Substitutions in an antibody Fv against an Inhibitor I9 domain-containing protein

The target is an Inhibitor I9 domain-containing protein from Caulochytrium protostelioides.

Target sequence: MSGKYIITLKDSVTDAQIEAAAKQITEQGGTITERYTSALKGFAVEMPDNGLHSLQAHEHVEDIEPEGEVSAFAKSALNK

Starting Fv, numbered sequentially along each chain: VH: EVQLVESGGGLVQPGGSLRLSCAASGFTVSKRGMHWVRQAPGKGLEWVASIFKKLGKIYYADSVKGRFTISADTSKNTAYLQMNSLRAEDTAVYYCARISLSPRGHYWGQGTLVTVSS VL: DIQMTQSPSSLSASVGDRVTITCRASQSIGSNLAWYQQKPGKAPKLLIYSASSLKSGVPSRFSGSRSGTDFTLTISSLQPEDFATYYCQQLFNLPVTFGQGTKVEIK

Structure prediction before any mutation:
Amino acid sequence: MSGKYIITLKDSVTDAQIEAAAKQITEQGGTITERYTSALKGFAVEMPDNGLHSLQAHEHVEDIEPEGEVSAFAKSALNK
Amino acid sequence: EVQLVESGGGLVQPGGSLRLSCAASGFTVSKRGMHWVRQAPGKGLEWVASIFKKLGKIYYADSVKGRFTISADTSKNTAYLQMNSLRAEDTAVYYCARISLSPRGHYWGQGTLVTVSS
Amino acid sequence: DIQMTQSPSSLSASVGDRVTITCRASQSIGSNLAWYQQKPGKAPKLLIYSASSLKSGVPSRFSGSRSGTDFTLTISSLQPEDFATYYCQQLFNLPVTFGQGTKVEIK
Repeated sequence: MSGKYIITLKDSVTDAQIEAAAKQITEQGGTITERYTSALKGFAVEMPDNGLHSLQAHEHVEDIEPEGEVSAFAKSALNK
Repeated sequence: EVQLVESGGGLVQPGGSLRLSCAASGFTVSKRGMHWVRQAPGKGLEWVASIFKKLGKIYYADSVKGRFTISADTSKNTAYLQMNSLRAEDTAVYYCARISLSPRGHYWGQGTLVTVSS
Repeated sequence: DIQMTQSPSSLSASVGDRVTITCRASQSIGSNLAWYQQKPGKAPKLLIYSASSLKSGVPSRFSGSRSGTDFTLTISSLQPEDFATYYCQQLFNLPVTFGQGTKVEIK
């Protein structure tokens, strides 16, 4: 079973550390659907829940948050 | 260190408005999911709203949709909950929180009490 | 929305007792479940993340387990400081939702 997550890295990570985290995500069975490399550092991923194992306490990971299915609706309501 | 400090609670009449603030330190508020969770006296925890401003993601509980607005101000590093058309059932302690599958991403403020009463 | 059904709503126990609290999710959530302890007048405190992973600093008498959509928090030998209300929370999908809570009281 897989879920959709936003993985946010610490603000202090380097480009090399971002790339290393990306490799670990794919090694754990994840698919990176978006990368964030500027003011926000992290990834949007589809990931098996057992693939989060080593990422949840990873030294460079700040947050792992579920991705909601109503993003487009919420954006539409804000623009109104 | 990460801290979340809520403010803005108080006594208000039905139909009134309040704005709650969640002042954050130790992280940038727009770069994380921020949540409001409330707890009516003697009752359980109820999620209210979430914002992940940098990603443009905002969500509301059905019970508050159309009445409450969540926002975040990066320059003040503060999240807000604007509460309009308040009802007696909105009476609760309101917590702001970071909620995460990572244990490092869990932080709760102390809560601020909102009482809606004639 | 994913409903979390927590039971019992309350229980009475003595120091030293084994206490078991359950949550059932209305759909599959994998291991995306947290357990919180809350004492009166305080914010909830994270005990267990990922269904069974103990947060640093939480005593080893606390444990979590999963069987399908059923999740269990166990306190192996209840201590005086464990009298509190416990909540499960699913973290699989937004909106994040909580169980109704279980108040653990002294017998």

All structures and binding effects here are computed predictions, not measurements.

1. Would one anticipate the variant with heavy S100Q and G105I to bind less well than the reference, the best design so far and at present the starting Fv? Prediction: yes, much weaker binding is anticipated. In CDR-H3, heavy S100 hydrogen bonds to the backbone of target I64, while heavy G105 grazes target E62 and D63. The variant cannot be placed reliably on the target. Crowding is plausible, though either substitution could be responsible.

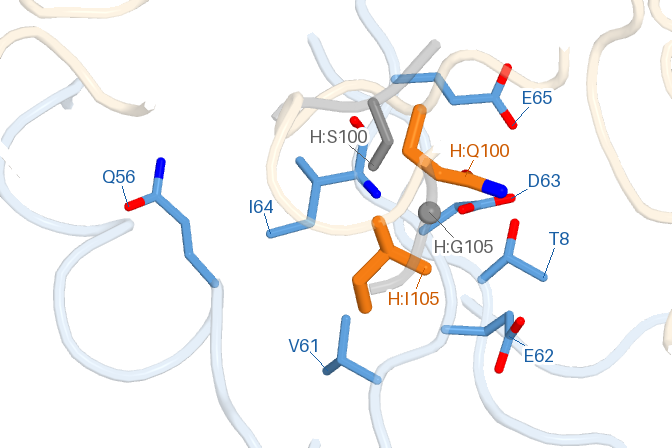
Heavy S100Q and G105I laid onto the reference pose near target E62 to E65, with old side chains gray, new ones orange and target residues blue. Dashes in these pictures mark polar contacts in a single prediction; the description keeps to bonds found in a majority of the models.

2. Claim: the light I29L variant is a better predicted binder than the reference. Agree or disagree? Prediction: disagree; it is about equal. This CDR-L1 isoleucine only brushes target M1 and D49, and leucine makes no lasting contact. Exchanging similar hydrophobic side chains at the margin appears to matter little.

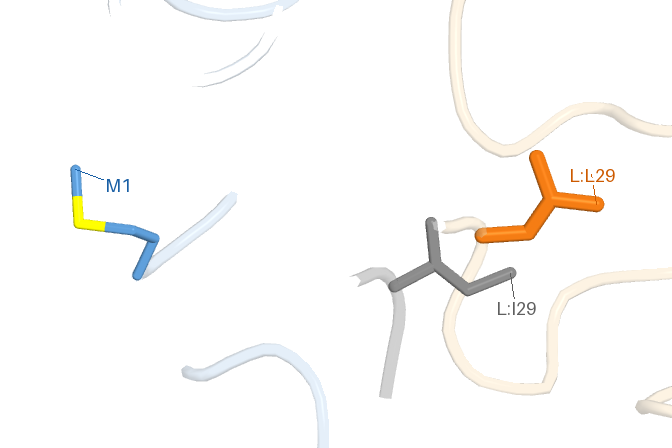
Light I29L with target M1.

3. Does heavy L55Y leave binding unchanged? Prediction: yes, essentially unchanged. The CDR-H2 leucine rests against a hydrophobic patch of target I6, Y36 and L40. Tyrosine keeps only I6, and the pose shifts, bringing heavy R32 and S100 into new contacts with target D63. These may offset the lost packing. Leucine stays.

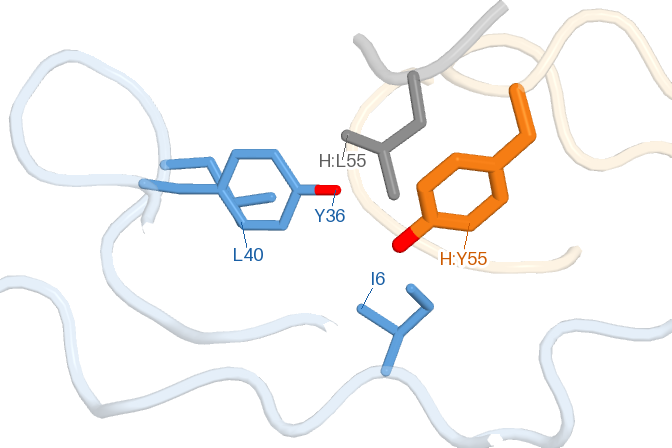
Heavy L55Y with target I6, Y36 and L40.

4. Is the heavy S100Y variant going to bind the target worse? Prediction: yes, far worse. Serine's hydrogen bond to the target I64 backbone gives way to a complex with no dependable pose. This substitution stands alone, so position 100 is itself sensitive, probably because a ring cannot fit so close to the target strand.

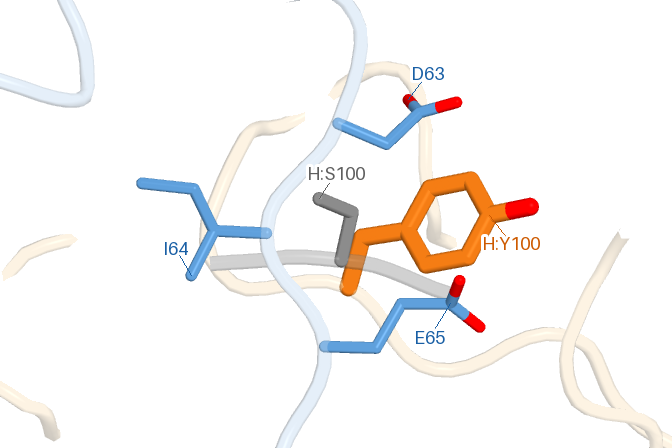
Heavy S100Y with target D63, I64 and E65.

5. What consequence does heavy S100E have for binding? Prediction: binding becomes much weaker. Again no reliable pose replaces the one in which serine bonds to target I64. Glutamate is longer than serine and would bring negative charge beside target D63 and E65, so both size and repulsion may count against it.

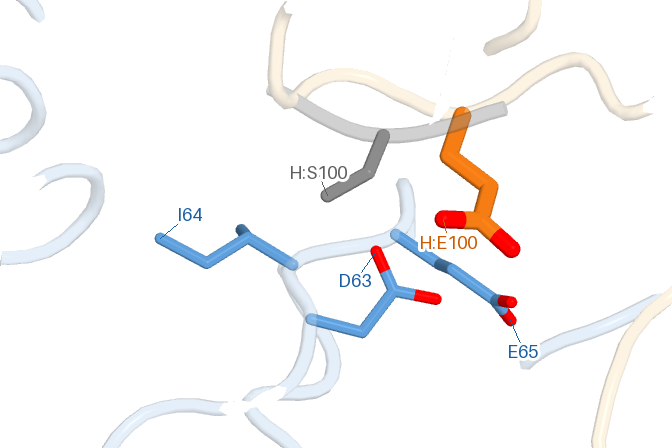
Heavy S100E with target D63, I64 and E65.

6. Would one anticipate the variant with heavy S100R and G105H to bind less well than the reference? Prediction: yes, weaker binding is anticipated. Small residues beside target E62 to I64 both become bulky, and the pose is uncertain. The setback is milder than with the earlier position 100 variants, perhaps because arginine complements the acidic strand, but the pairing leaves that open.

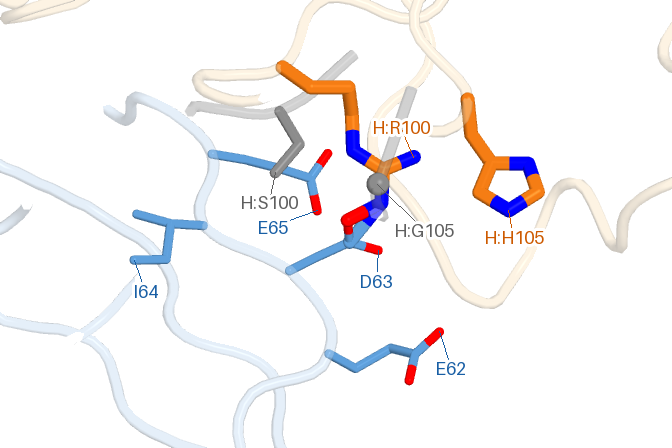
Heavy S100R and G105H with target E62 to E65.

7. Claim: the heavy R98K variant is a better predicted binder than the reference. Agree or disagree? Prediction: disagree; the two are about level. The CDR-H3 arginine forms salt bridges with target E62 and D63, whereas lysine pairs with D63 and E65. This acidic stretch seems to accept either positive side chain. The reference keeps arginine.

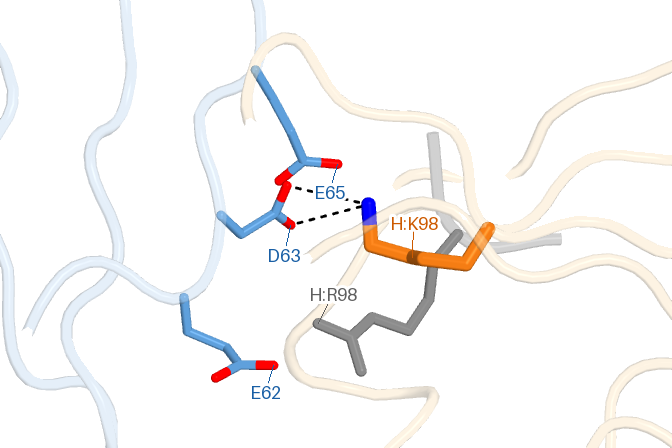
Heavy R98K with target E62, D63 and E65.

8. Do heavy G33D and light L91A together leave binding unchanged? Prediction: no, binding goes down. Heavy G33, in CDR-H1, hydrogen bonds through its backbone to target E65, and light L91, in CDR-L3, lies at the edge of target P66. The variant has no trustworthy pose. Aspartate beside E65 may be repelled, although trimming the leucine could also contribute.

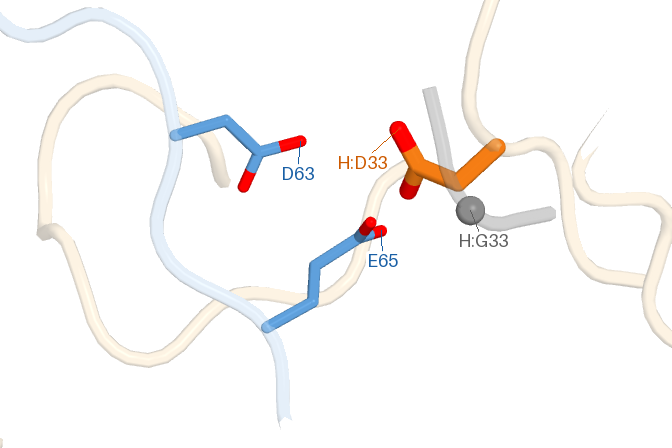
Heavy G33D with target D63 and E65.

9. Is the variant with heavy R98K and S100W going to bind worse? Prediction: yes, far worse. Without a dependable pose, neither the salt bridges of heavy 98 nor the hydrogen bond of heavy 100 can be followed. Since R98K alone is tolerated, suspicion falls on tryptophan, a very large replacement for serine.

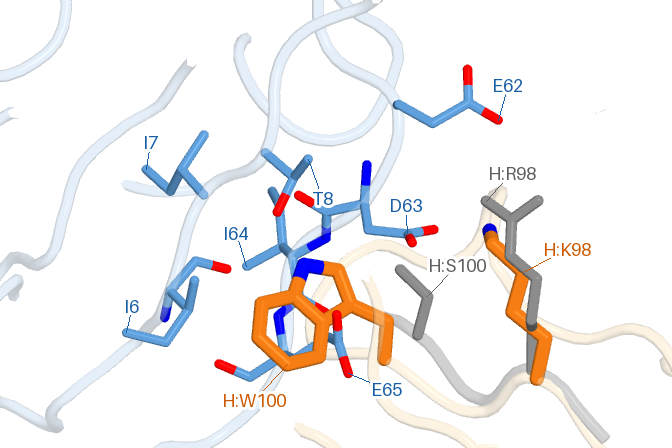
Heavy S100W and R98K laid onto the reference pose near target I6 to T8 and E62 to E65.

10. What consequence do heavy R32K and S100R have for binding? Prediction: binding becomes weaker. Heavy R32, in CDR-H1, lies against target T8 and E62 and pairs with D11 and D63; lysine pairs with E62 and D63. Heavy R100 forms a salt bridge with target D63, but its hydrogen bond goes to the E62 backbone in place of I64. Heavy R98 loses target E62, and heavy S102 loses target Q56. The new charge pair apparently fails to make up for the rearrangement.

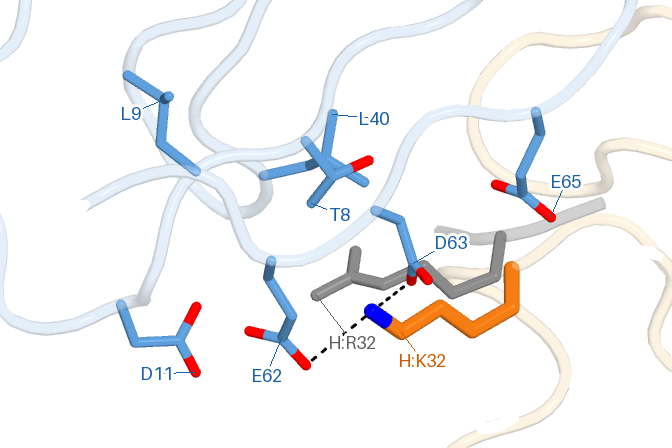
Heavy R32K with target T8, D11, E62, D63 and E65.

11. Would one anticipate the variant with heavy R32K alone to bind less well than the reference? Prediction: no, comparable binding is anticipated. Lysine again gives up target T8 and D11 and bridges to E62 and D63. Heavy R98 and S102 lose the same contacts as before, which points to S100R itself as the liability in variant 10. The starting Fv remains the reference.

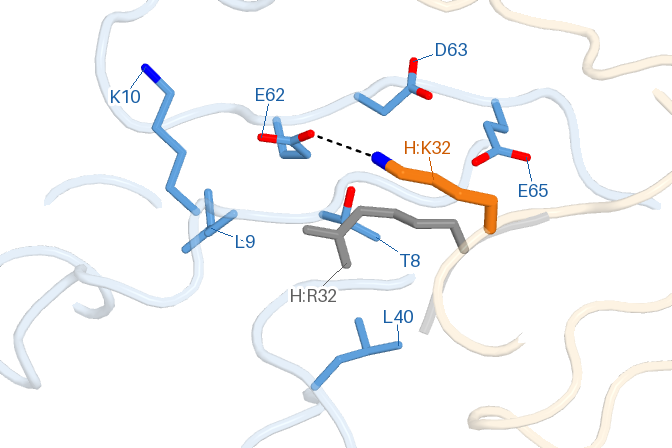
Heavy R32K with target T8, K10, E62, D63 and E65.

12. Claim: the heavy R104K variant is a better predicted binder than the reference. Agree or disagree? Prediction: agree, it binds better. The CDR-H3 arginine hydrogen bonds to the backbone of target A57, H58 and V61, but sits near the like charge of target K10. Lysine holds no persistent contact here. Relief of repulsion is conceivable, yet the contacts do not really explain the gain. This variant becomes the reference.

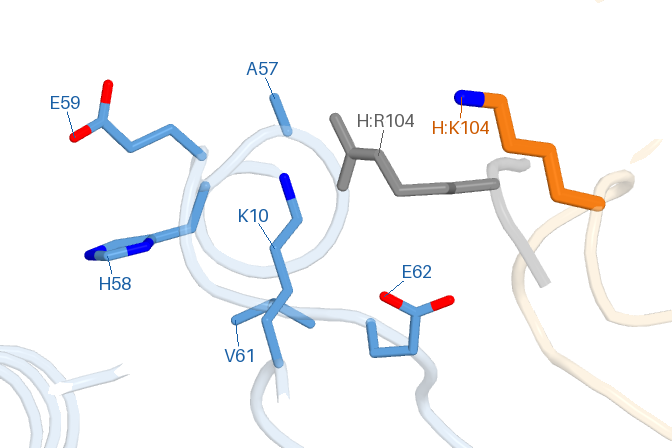
Heavy R104K with target K10, A57, H58, E59, V61 and E62.

13. Do heavy G33F and light V96L together leave binding unchanged? Prediction: no, binding goes up greatly. Heavy F33 preserves the backbone hydrogen bond to target E65 and adds packing against I6 and E65, apparently filling space that glycine leaves empty. In CDR-L3, light V96 rests on target P66, which leucine only skims. The contacts suggest the phenylalanine matters more, though neither substitution is tested alone. Both enter the reference.

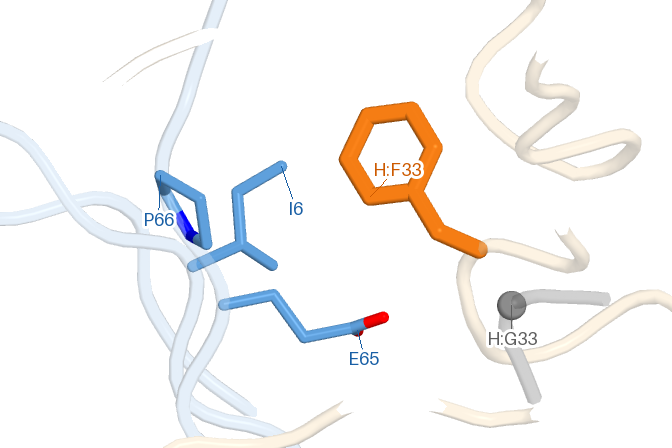
Heavy G33F with target I6, E65 and P66.

14. Is the heavy F33R variant going to bind worse? Prediction: no, about equally. Arginine loses phenylalanine's contact with target I6 but still lies along E65, adding a salt bridge to it and hydrogen bonds to the backbone of P66 and E67. Position 33 may therefore want a large side chain that covers E65, whether aromatic or positive. Phenylalanine is retained.

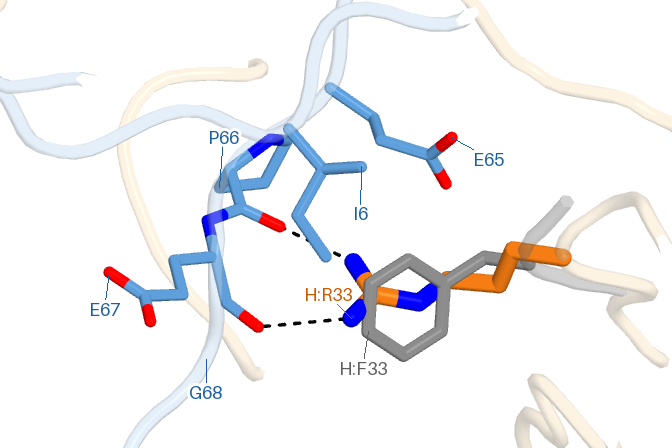
Heavy F33R with target I6 and E65 to G68.

15. What consequence does light L96D have for binding? Prediction: practically none. Leucine and aspartate both make only glancing contact with target P66. Tolerance of so different a side chain suggests that leucine contributes little, supporting heavy F33 as the likelier source of the predicted gain in variant 13. The reference is unchanged.

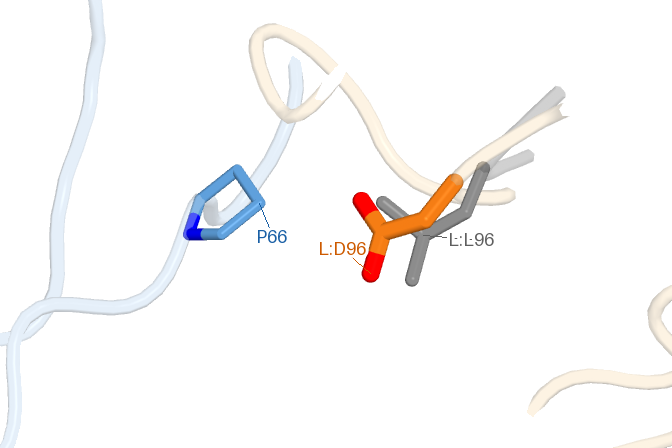
Light L96D with target P66.

16. Would one anticipate light I29L, made on the present reference, to weaken binding? Prediction: no, similar binding is anticipated. Isoleucine and leucine each just reach target M1. As in variant 2, the position looks peripheral, and isoleucine stays.

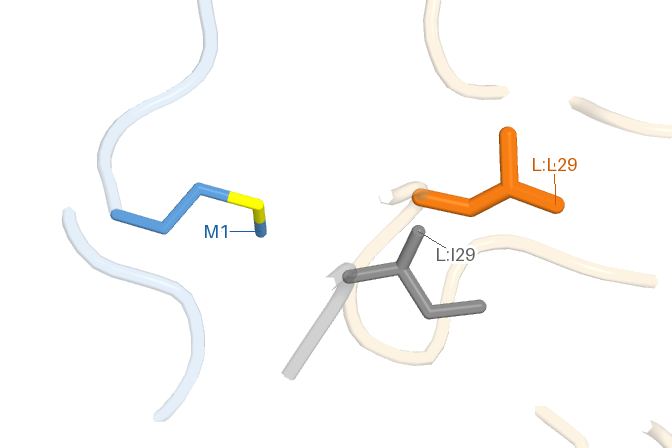
Light I29L with target M1.

17. Claim: the variant with light G30L and N32D is a better predicted binder than the reference. Agree or disagree? Prediction: agree, it binds better. In CDR-L1, glycine scarcely meets target M1 and D49, while leucine packs against M1, S2 and D49. Light D32 keeps asparagine's hydrogen bond and packing with target Y5, and light S31 loses its hydrogen bonds to target D49. The added packing is a plausible cause, but the substitutions are not separated. Both are kept.

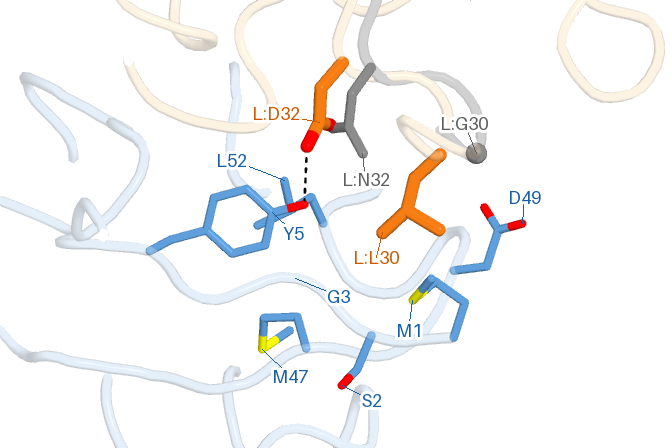
Light G30L and N32D with target M1, S2, G3, Y5 and D49.

Variant 17 is the best design overall, carrying heavy G33F and R104K with light G30L, N32D and V96L. It is predicted to bind far better than the starting Fv, and its interface is modelled with confidence.

Final Fv: VH: EVQLVESGGGLVQPGGSLRLSCAASGFTVSKRFMHWVRQAPGKGLEWVASIFKKLGKIYYADSVKGRFTISADTSKNTAYLQMNSLRAEDTAVYYCARISLSPKGHYWGQGTLVTVSS VL: DIQMTQSPSSLSASVGDRVTITCRASQSILSDLAWYQQKPGKAPKLLIYSASSLKSGVPSRFSGSRSGTDFTLTISSLQPEDFATYYCQQLFNLPLTFGQGTKVEIK

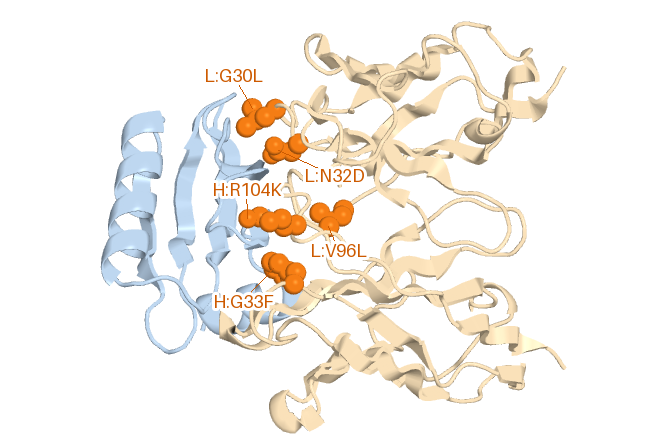
The final complex, with the target pale blue, the binder pale orange and side chains that differ from the start as orange spheres.

What, then, does this target want? The predictions favor a binder built around its largely acidic strand, E62 to P66. Heavy S100 and L101 hydrogen bond to the target I64 backbone, and L101 packs against target Y5 and I64. Positive side chains at heavy 32 and 98 meet target E62 and D63, with arginine or lysine serving at either, while heavy K31 pairs with target D11. Heavy 33 does well with phenylalanine or arginine over target E65. Lysine is favored over arginine at heavy 104, for unclear reasons: in the final model it too bonds to the target backbone and lies near K10.

Around this core, the favored design sets hydrophobic heavy F52 and L55 against target I6 and L40, light L30 against the target's N-terminus and D49, and a hydrogen-bonding side chain at light 32 against target Y5. Light Y49 and S50 meet target Q56. Light 29 and 96 appear forgiving.

Above all, the predictions argue against enlarging heavy S100, since every replacement tried fares worse. They also counsel caution with aspartate at heavy 33 and bulk at heavy 105, though these appear only alongside other substitutions.